# A nanobody against a MarR family protein

The target is a MarR family protein from Hyphomicrobiales.

Target sequence: MRLLHFMLKTDAWRDLSANARAGYIEIASRYSGRNNGSISYSVREMAEALHVSKQTAMRLLAELQEHGFIVQTKKGAFSVKTERHASEWRLTEYPCDKTGALASKDFTRW

Starting nanobody, numbered sequentially along the chain: QVQLVESGGGLVQTGGSLRLSCAASGRTYLILNIGWFRQAPGKEREFVSSIQRYLGNTFYANSVKGRFTISRDNAKNTVYLQMNSLKAEDTAVYYCAADVNSEELTDKPERYNYWGQGTQVTVSS

The predicted pose of the binder on its target:
């Protein structure tokens, strides 16, 4: 996994809570170089990885979105057959592999 | 970091209905719970209802259960209190409040970090 030095020096990154920074690292660790825009990470996985409640995990995902680091590309859901689908994410620091769009880097305009 | 503004209060007859709104602005992602409280003249502030911002669970004071419904629209950063079958004893200033620390819903006003300025509800016979 690679974290851009430029990103770490932004006001947006420096305003993140410690747990939100850890949450970004959890999601970014699943970036393969080919899956941006379809990175799967659930609220449950975040809560377990960071040892926080489900409500706190949802707040951390909201914080990361508000600061411009991630965008939800697919909302997690139950199916009528009791299947669960994790939310999917795009990291704004990289181009989107799903759509071909350039890196939006929304955190630079926070 | 969070501002709250109530609206929707007014004068209504016994048995009537009102819907209050609590609009949040600022760093709204911080909010874990929104609560409604009320204060009648000469009385202490009392808990009415609360809702979790993210999980959506609700809690009601016994005096309003079955008559009041709390709901949220997170896209609009707004929480609503639908008040039906209003009684004279519901007359009060209604406040919304935001809790940014508690994992659980709470009826304790000291746990709430941010408060609106209130909206008057008057129920006449």

All structures and binding changes here are computed predictions, not laboratory measurements.

## CDR2 and target Q55

We begin by comparing the binder's R53H and Y54E variant with the starting design, our running best. Its predicted binding is far worse, and the model cannot place it reliably on the target. Binder R53 only grazes target Q55, whereas Y54 lies against target Q55, M58, R59 and A62. Trading that broad ring for a small, charged glutamate is the likelier cause, though the substitutions come together.

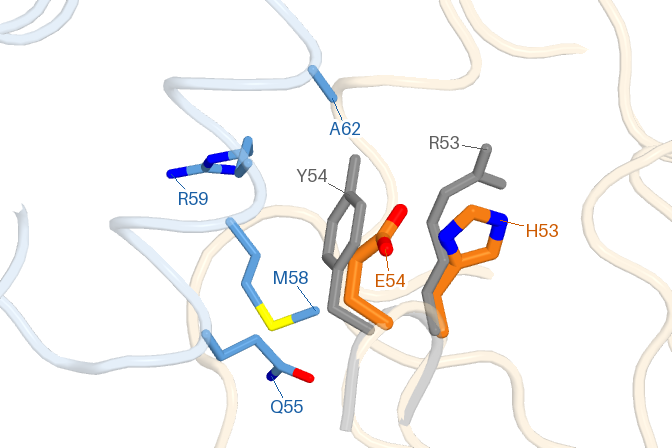
Y54E and R53H, overlaid on the earlier pose near target Q55, M58, R59 and A62, with old side chains gray, new ones orange and target residues blue. In every panel, a dashed line is a polar contact in that particular model; the description keeps to bonds found in a majority of the models.

With L55N and S102A, the binder's predicted affinity falls steeply, and no dependable binding position emerges. Binder L55 rests on target Q55, which S102 in CDR3 only brushes. Asparagine may be too polar to replace leucine there, but we cannot clear S102A.

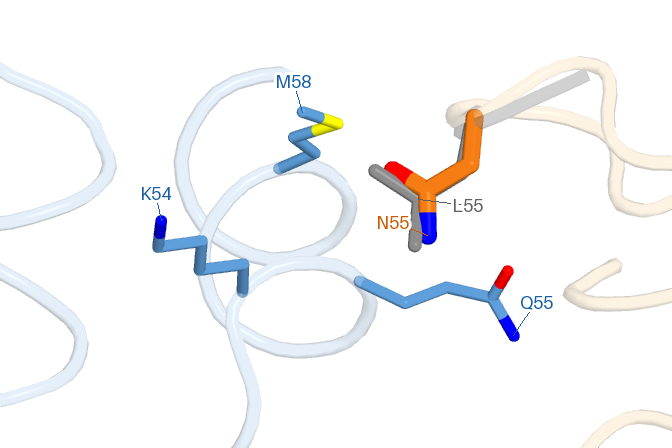
L55N beside target K54, Q55 and M58.

## CDR1 and target D15, Q55 and R59

In the R27F and L32E variant, the modelled bond with the target is far weaker than in the running best, and its placement is uncertain. Binder R27 forms a salt bridge with target D15, which phenylalanine cannot do. Binder L32 sits against target Q55 and R59, where glutamate could be costly to bury despite the nearby positive charge.

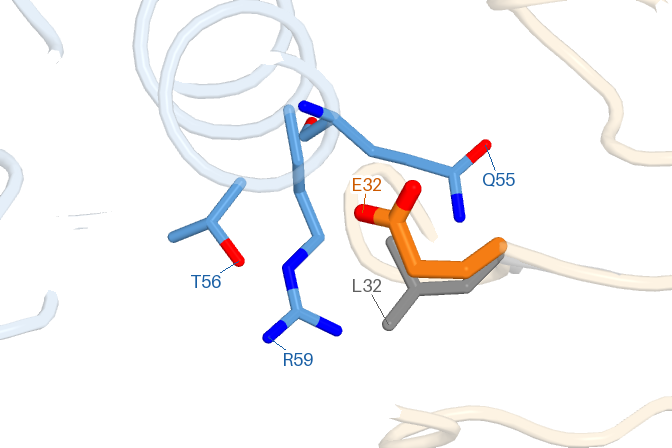
L32E, overlaid on the earlier pose near target Q55, T56 and R59.

The R27G and L32N variant, set against the running best, is predicted to be a far weaker binder. Again the model finds no convincing arrangement. Glycine removes the charge that pairs with target D15, and asparagine offers target Q55 and R59 less nonpolar surface. Either could be responsible.

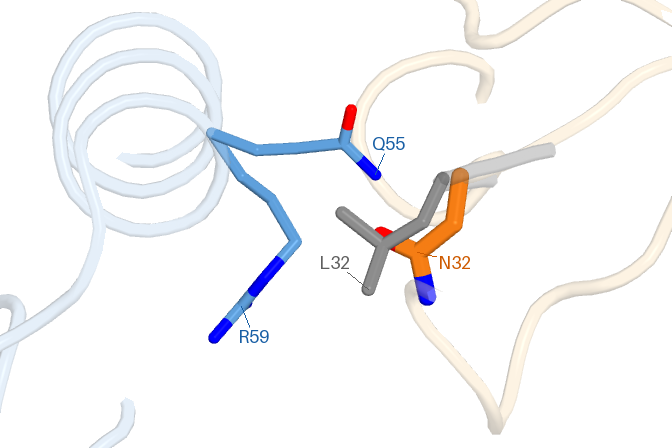
L32N beside target Q55 and R59.

Next we compare L32Y with the running best, and its computed binding is about equivalent. Tyrosine keeps leucine's contacts with target Q55 and R59 and adds a hydrogen bond to target T56. Meanwhile, binder E103 takes over from binder Q52 in leaning on target Q55. A ring evidently fits, but the extra hydrogen bond brings no clear gain, so we keep leucine.

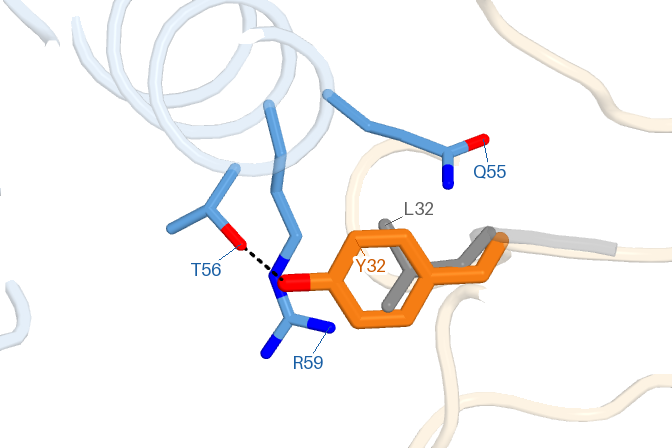
L32Y beside target Q55, T56 and R59.

With N33G, predicted affinity drops sharply, and the model no longer settles on a complex. Binder N33 has only glancing contact with target Q55, too little to explain this. Glycine may loosen the backbone next to position 32.

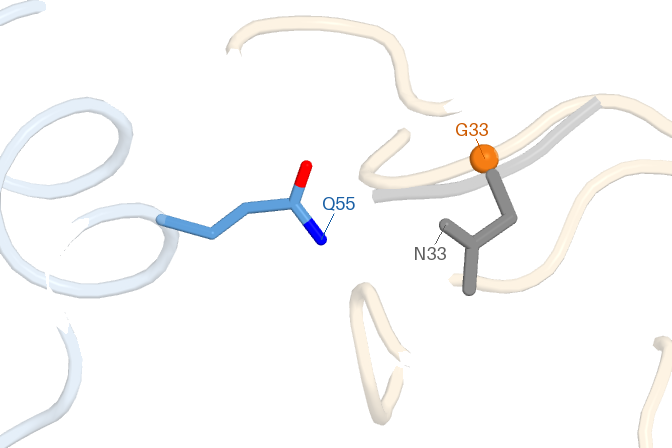
N33G, overlaid on the earlier pose near target Q55.

In the R27N and L55H variant, the bond with the target is expected to be far weaker, with no reliable placement. Asparagine cannot supply the salt bridge to target D15, and histidine puts a polar ring where leucine meets target Q55. We cannot divide the loss between them.

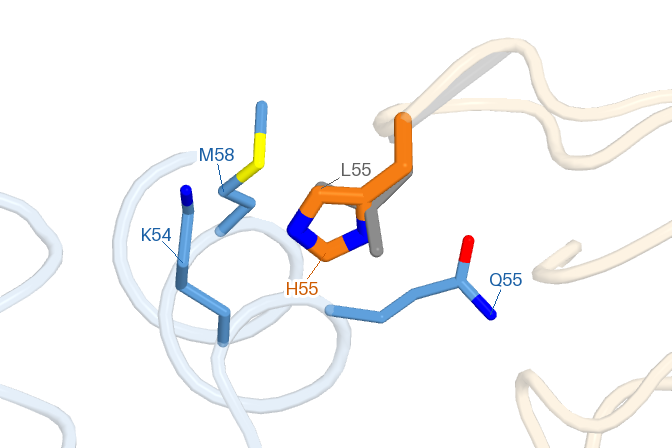
L55H, overlaid on the earlier pose near target K54, Q55 and M58.

The L32W and R111K variant is a stronger binder than the running best in the model, and we carry both substitutions forward. Tryptophan spans target Q55, T56 and R59, where leucine misses T56. Binder E103 gains packing and a hydrogen bond with target Q55. In exchange, binder Q52 eases off that residue, and binder V100 loses its backbone hydrogen bond to target R59. Neither residue at binder position 111 holds a steady contact, so the broad ring is the likelier contributor, though this trial does not isolate it.

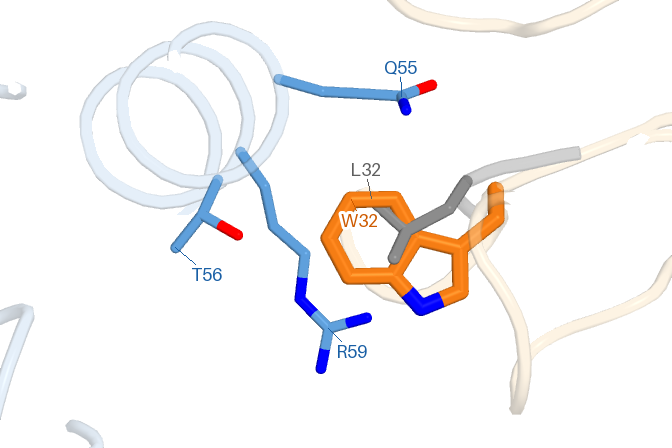
L32W beside target Q55, T56 and R59.

When we compare the G26S and L30G variant with this new running best, predicted binding is far worse and the docking becomes unreliable. Binder G26 just reaches target E66, while L30 makes a backbone hydrogen bond to target R59. Glycine could still make that bond, so perhaps moving a glycine from 26 to 30 disturbs the loop's shape.

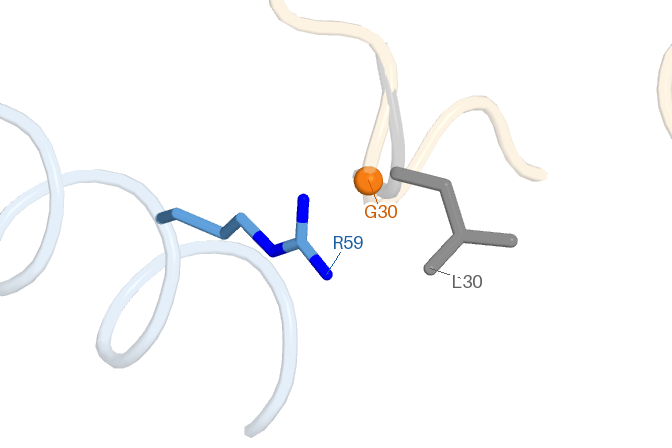
L30G, overlaid on the earlier pose near target R59.

With R27H and L55Y, computed affinity falls a long way, and no trustworthy complex appears. Histidine is shorter than arginine and mostly uncharged, a poor partner for target D15. Tyrosine may also be too bulky for leucine's place against target Q55.

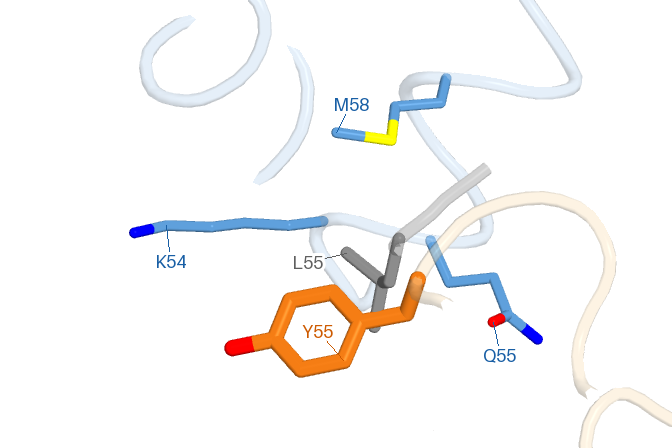
L55Y beside target K54, Q55 and M58.

## CDR2, CDR3 and the surface from target K54 to R59

In the Q52E and E104K variant, the predicted bond with the target is stronger, and this becomes the running best. Binder position 52 only skims target Q55 before and after, position 104 has no lasting contact, and binder E103 actually loses its hydrogen bond to target Q55. The contacts do not explain the gain, though the redistributed charge might influence the loops.

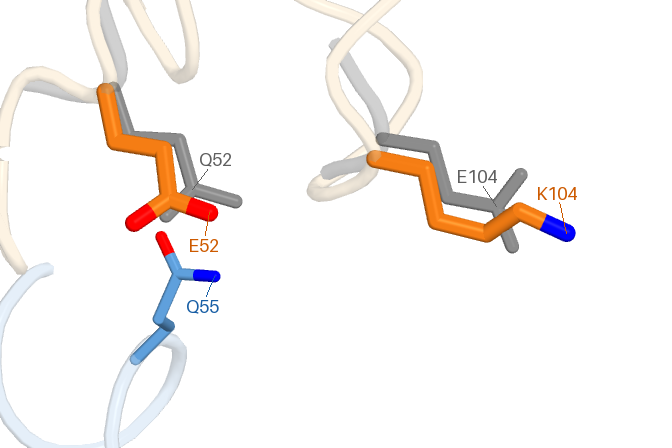
Q52E and E104K, with target Q55.

The W32Q and L55F variant is modelled as a far weaker binder than the running best, and its position on the target is unresolved. Glutamine lacks the flat face that binder W32 lays over target Q55, T56 and R59. Phenylalanine stays hydrophobic, but may be the wrong shape where binder L55 now meets both target K54 and Q55.

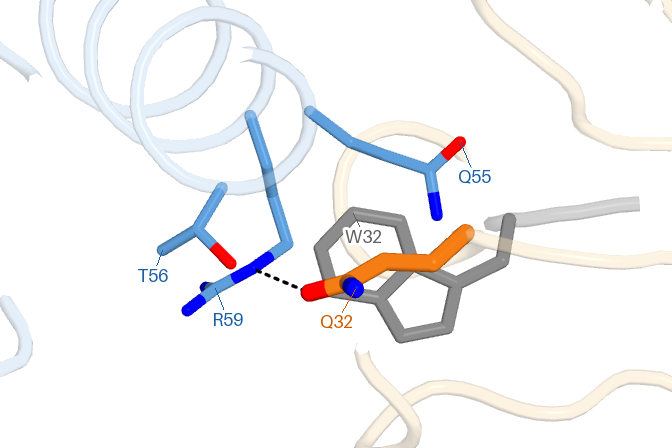
W32Q beside target Q55, T56 and R59.

We compare the W32L and D99N variant with the running best, and its binding is predicted to be far worse. Leucine keeps target Q55 and R59 but gives up T56. Binder Y54 gains contact with target Q55, and binder V100 recovers its backbone hydrogen bond to target R59, yet these do not compensate. Position 99 has no steady target contact either way, so any cost of removing its charge is probably indirect.

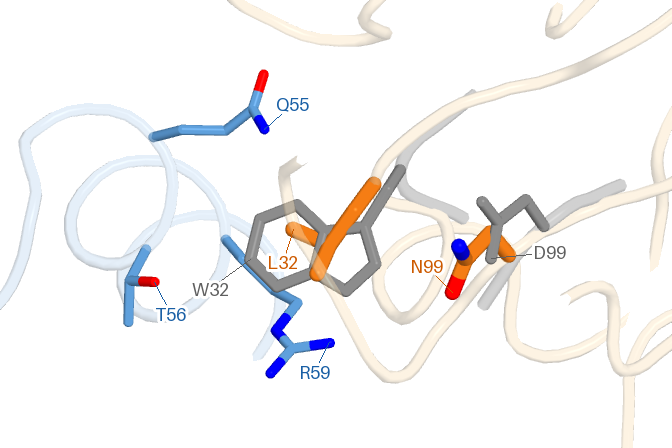
W32L and D99N, with target Q55, T56 and R59.

With R53W, the binder's predicted affinity rises, and we keep the substitution. Neither arginine nor tryptophan holds a persistent contact with the target here, so the contacts offer no explanation. Tryptophan might support the shape of CDR2, or losing a positive charge might help near a surface carrying target K54 and R59.

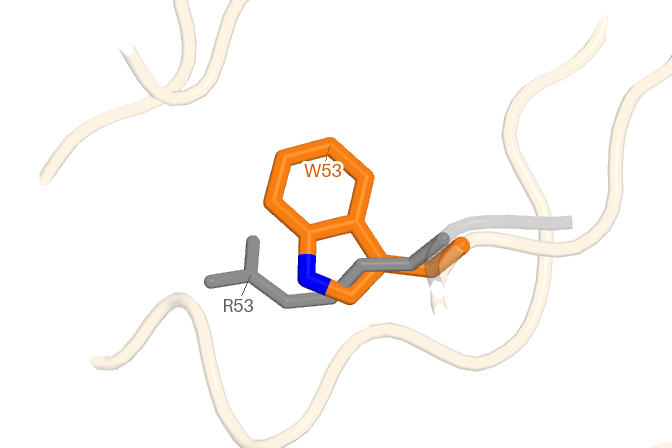
R53W, with no target residue close enough to be drawn.

In the W32F and E52N variant, the computed bond with the target is about as strong as in the running best, which we retain. Phenylalanine covers target Q55 and R59 but not T56, while asparagine turns a faint touch on target Q55 into a hydrogen bond. These effects may cancel, or a smaller ring may simply suffice.

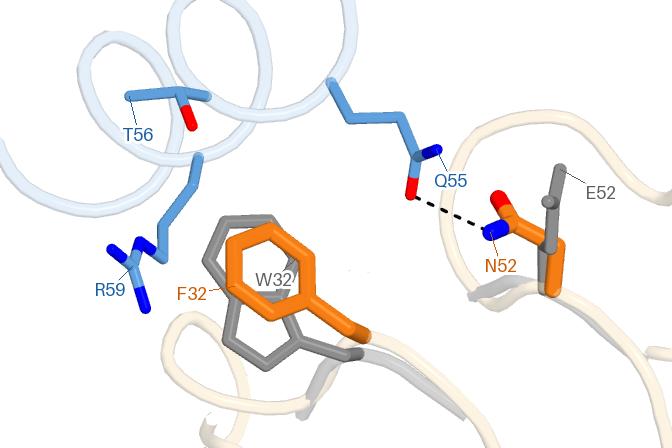
W32F and E52N, with target Q55, T56 and R59.

## CDR1 and CDR2 along the target's helical face

The L30F and L55I variant, set against the running best, is expected to be a weaker binder. Binder F30 preserves the backbone hydrogen bond to target R59 and adds packing against it. Isoleucine at 55 keeps target Q55 but loses K54. Its branching close to the backbone may suit this spot less well, though the new ring could also carry a cost.

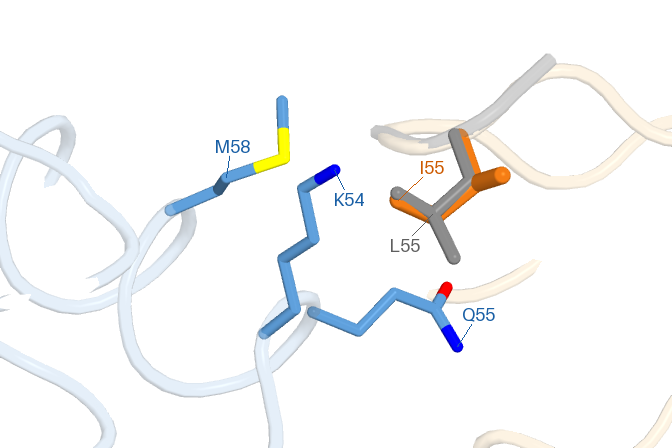
L55I beside target K54, Q55 and M58.

We now compare W32L alone with the running best, and its predicted binding is worse. Leucine loses target T56, and binder E103 stops packing against target Q55. Binder positions 32, 53 and 54 all gain backbone hydrogen bonds to target Q55, and binder E52 settles against it, but that is not enough. This isolates a benefit of tryptophan, plausibly its broad surface. The loss is smaller than with D99N included, hinting that binder D99 matters, although the two backgrounds differ at position 53.

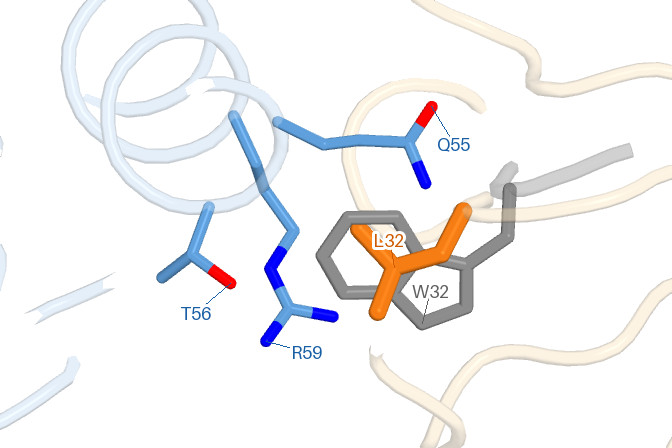
W32L beside target Q55, T56 and R59.

With Y29V, modelled affinity plunges, and the binder has no well-defined place on the target. Binder Y29 stretches across target A62, E63, E66 and H67. Valine is probably too short to cover that patch, and with no accompanying substitution, the loss belongs to this position.

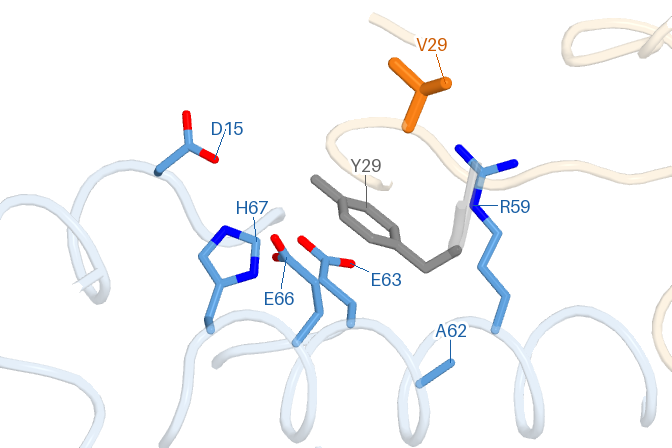
Y29V, overlaid on the earlier pose near target R59, A62, E63, E66 and H67.

## What this target wants

The best design overall carries L32W, Q52E, R53W, E104K and R111K. It is predicted to bind far better than the starting nanobody, with a confidently modelled interface.

Final sequence: QVQLVESGGGLVQTGGSLRLSCAASGRTYLIWNIGWFRQAPGKEREFVSSIEWYLGNTFYANSVKGRFTISRDNAKNTVYLQMNSLKAEDTAVYYCAADVNSEKLTDKPEKYNYWGQGTQVTVSS

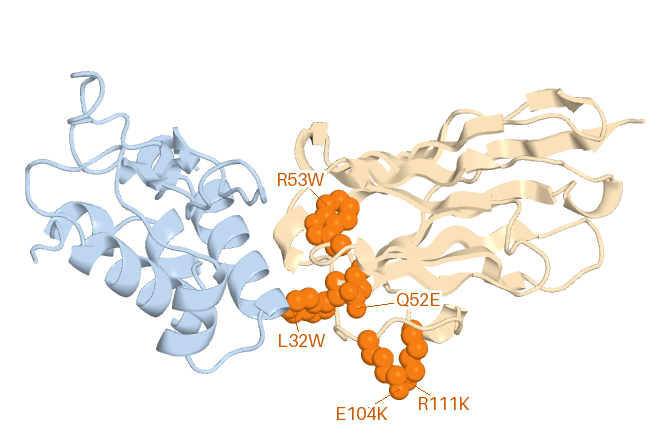
The whole final complex, with the target pale blue, the binder pale orange and side chains that differ from the start as orange spheres.

The predictions favor broad aromatic side chains laid across the target's helical surface. Binder Y29 covers target A62, E63, E66 and H67, and binder W32 covers target Q55, T56 and R59. Single substitutions support both choices, though phenylalanine at 32 does about as well when paired with N52. Binder Y54 adds a third ring against target M58, R59 and A62.

Around these, the predictions favor keeping binder R27, which pairs with target D15 and rests on target W110, and binder L55 against target K54 and Q55. Every replacement at 27, 54 or 55 fares worse, but always alongside another substitution. Binder L30 supplies a backbone hydrogen bond to target R59, and binder E103 offers its acidic side chain for hydrogen bonds to target S53 and T56. Tryptophan at binder 53 and the E52 and K104 pair are also favored, for reasons the contacts do not reveal.

The predictions argue against a small side chain at binder 29 and glycine at 33. Less directly, they discourage glycine at 30, polar non-aromatic residues at 32, and removing the charge at 27 or 99. They also caution against counting on extra hydrogen bonds to make up for lost packing.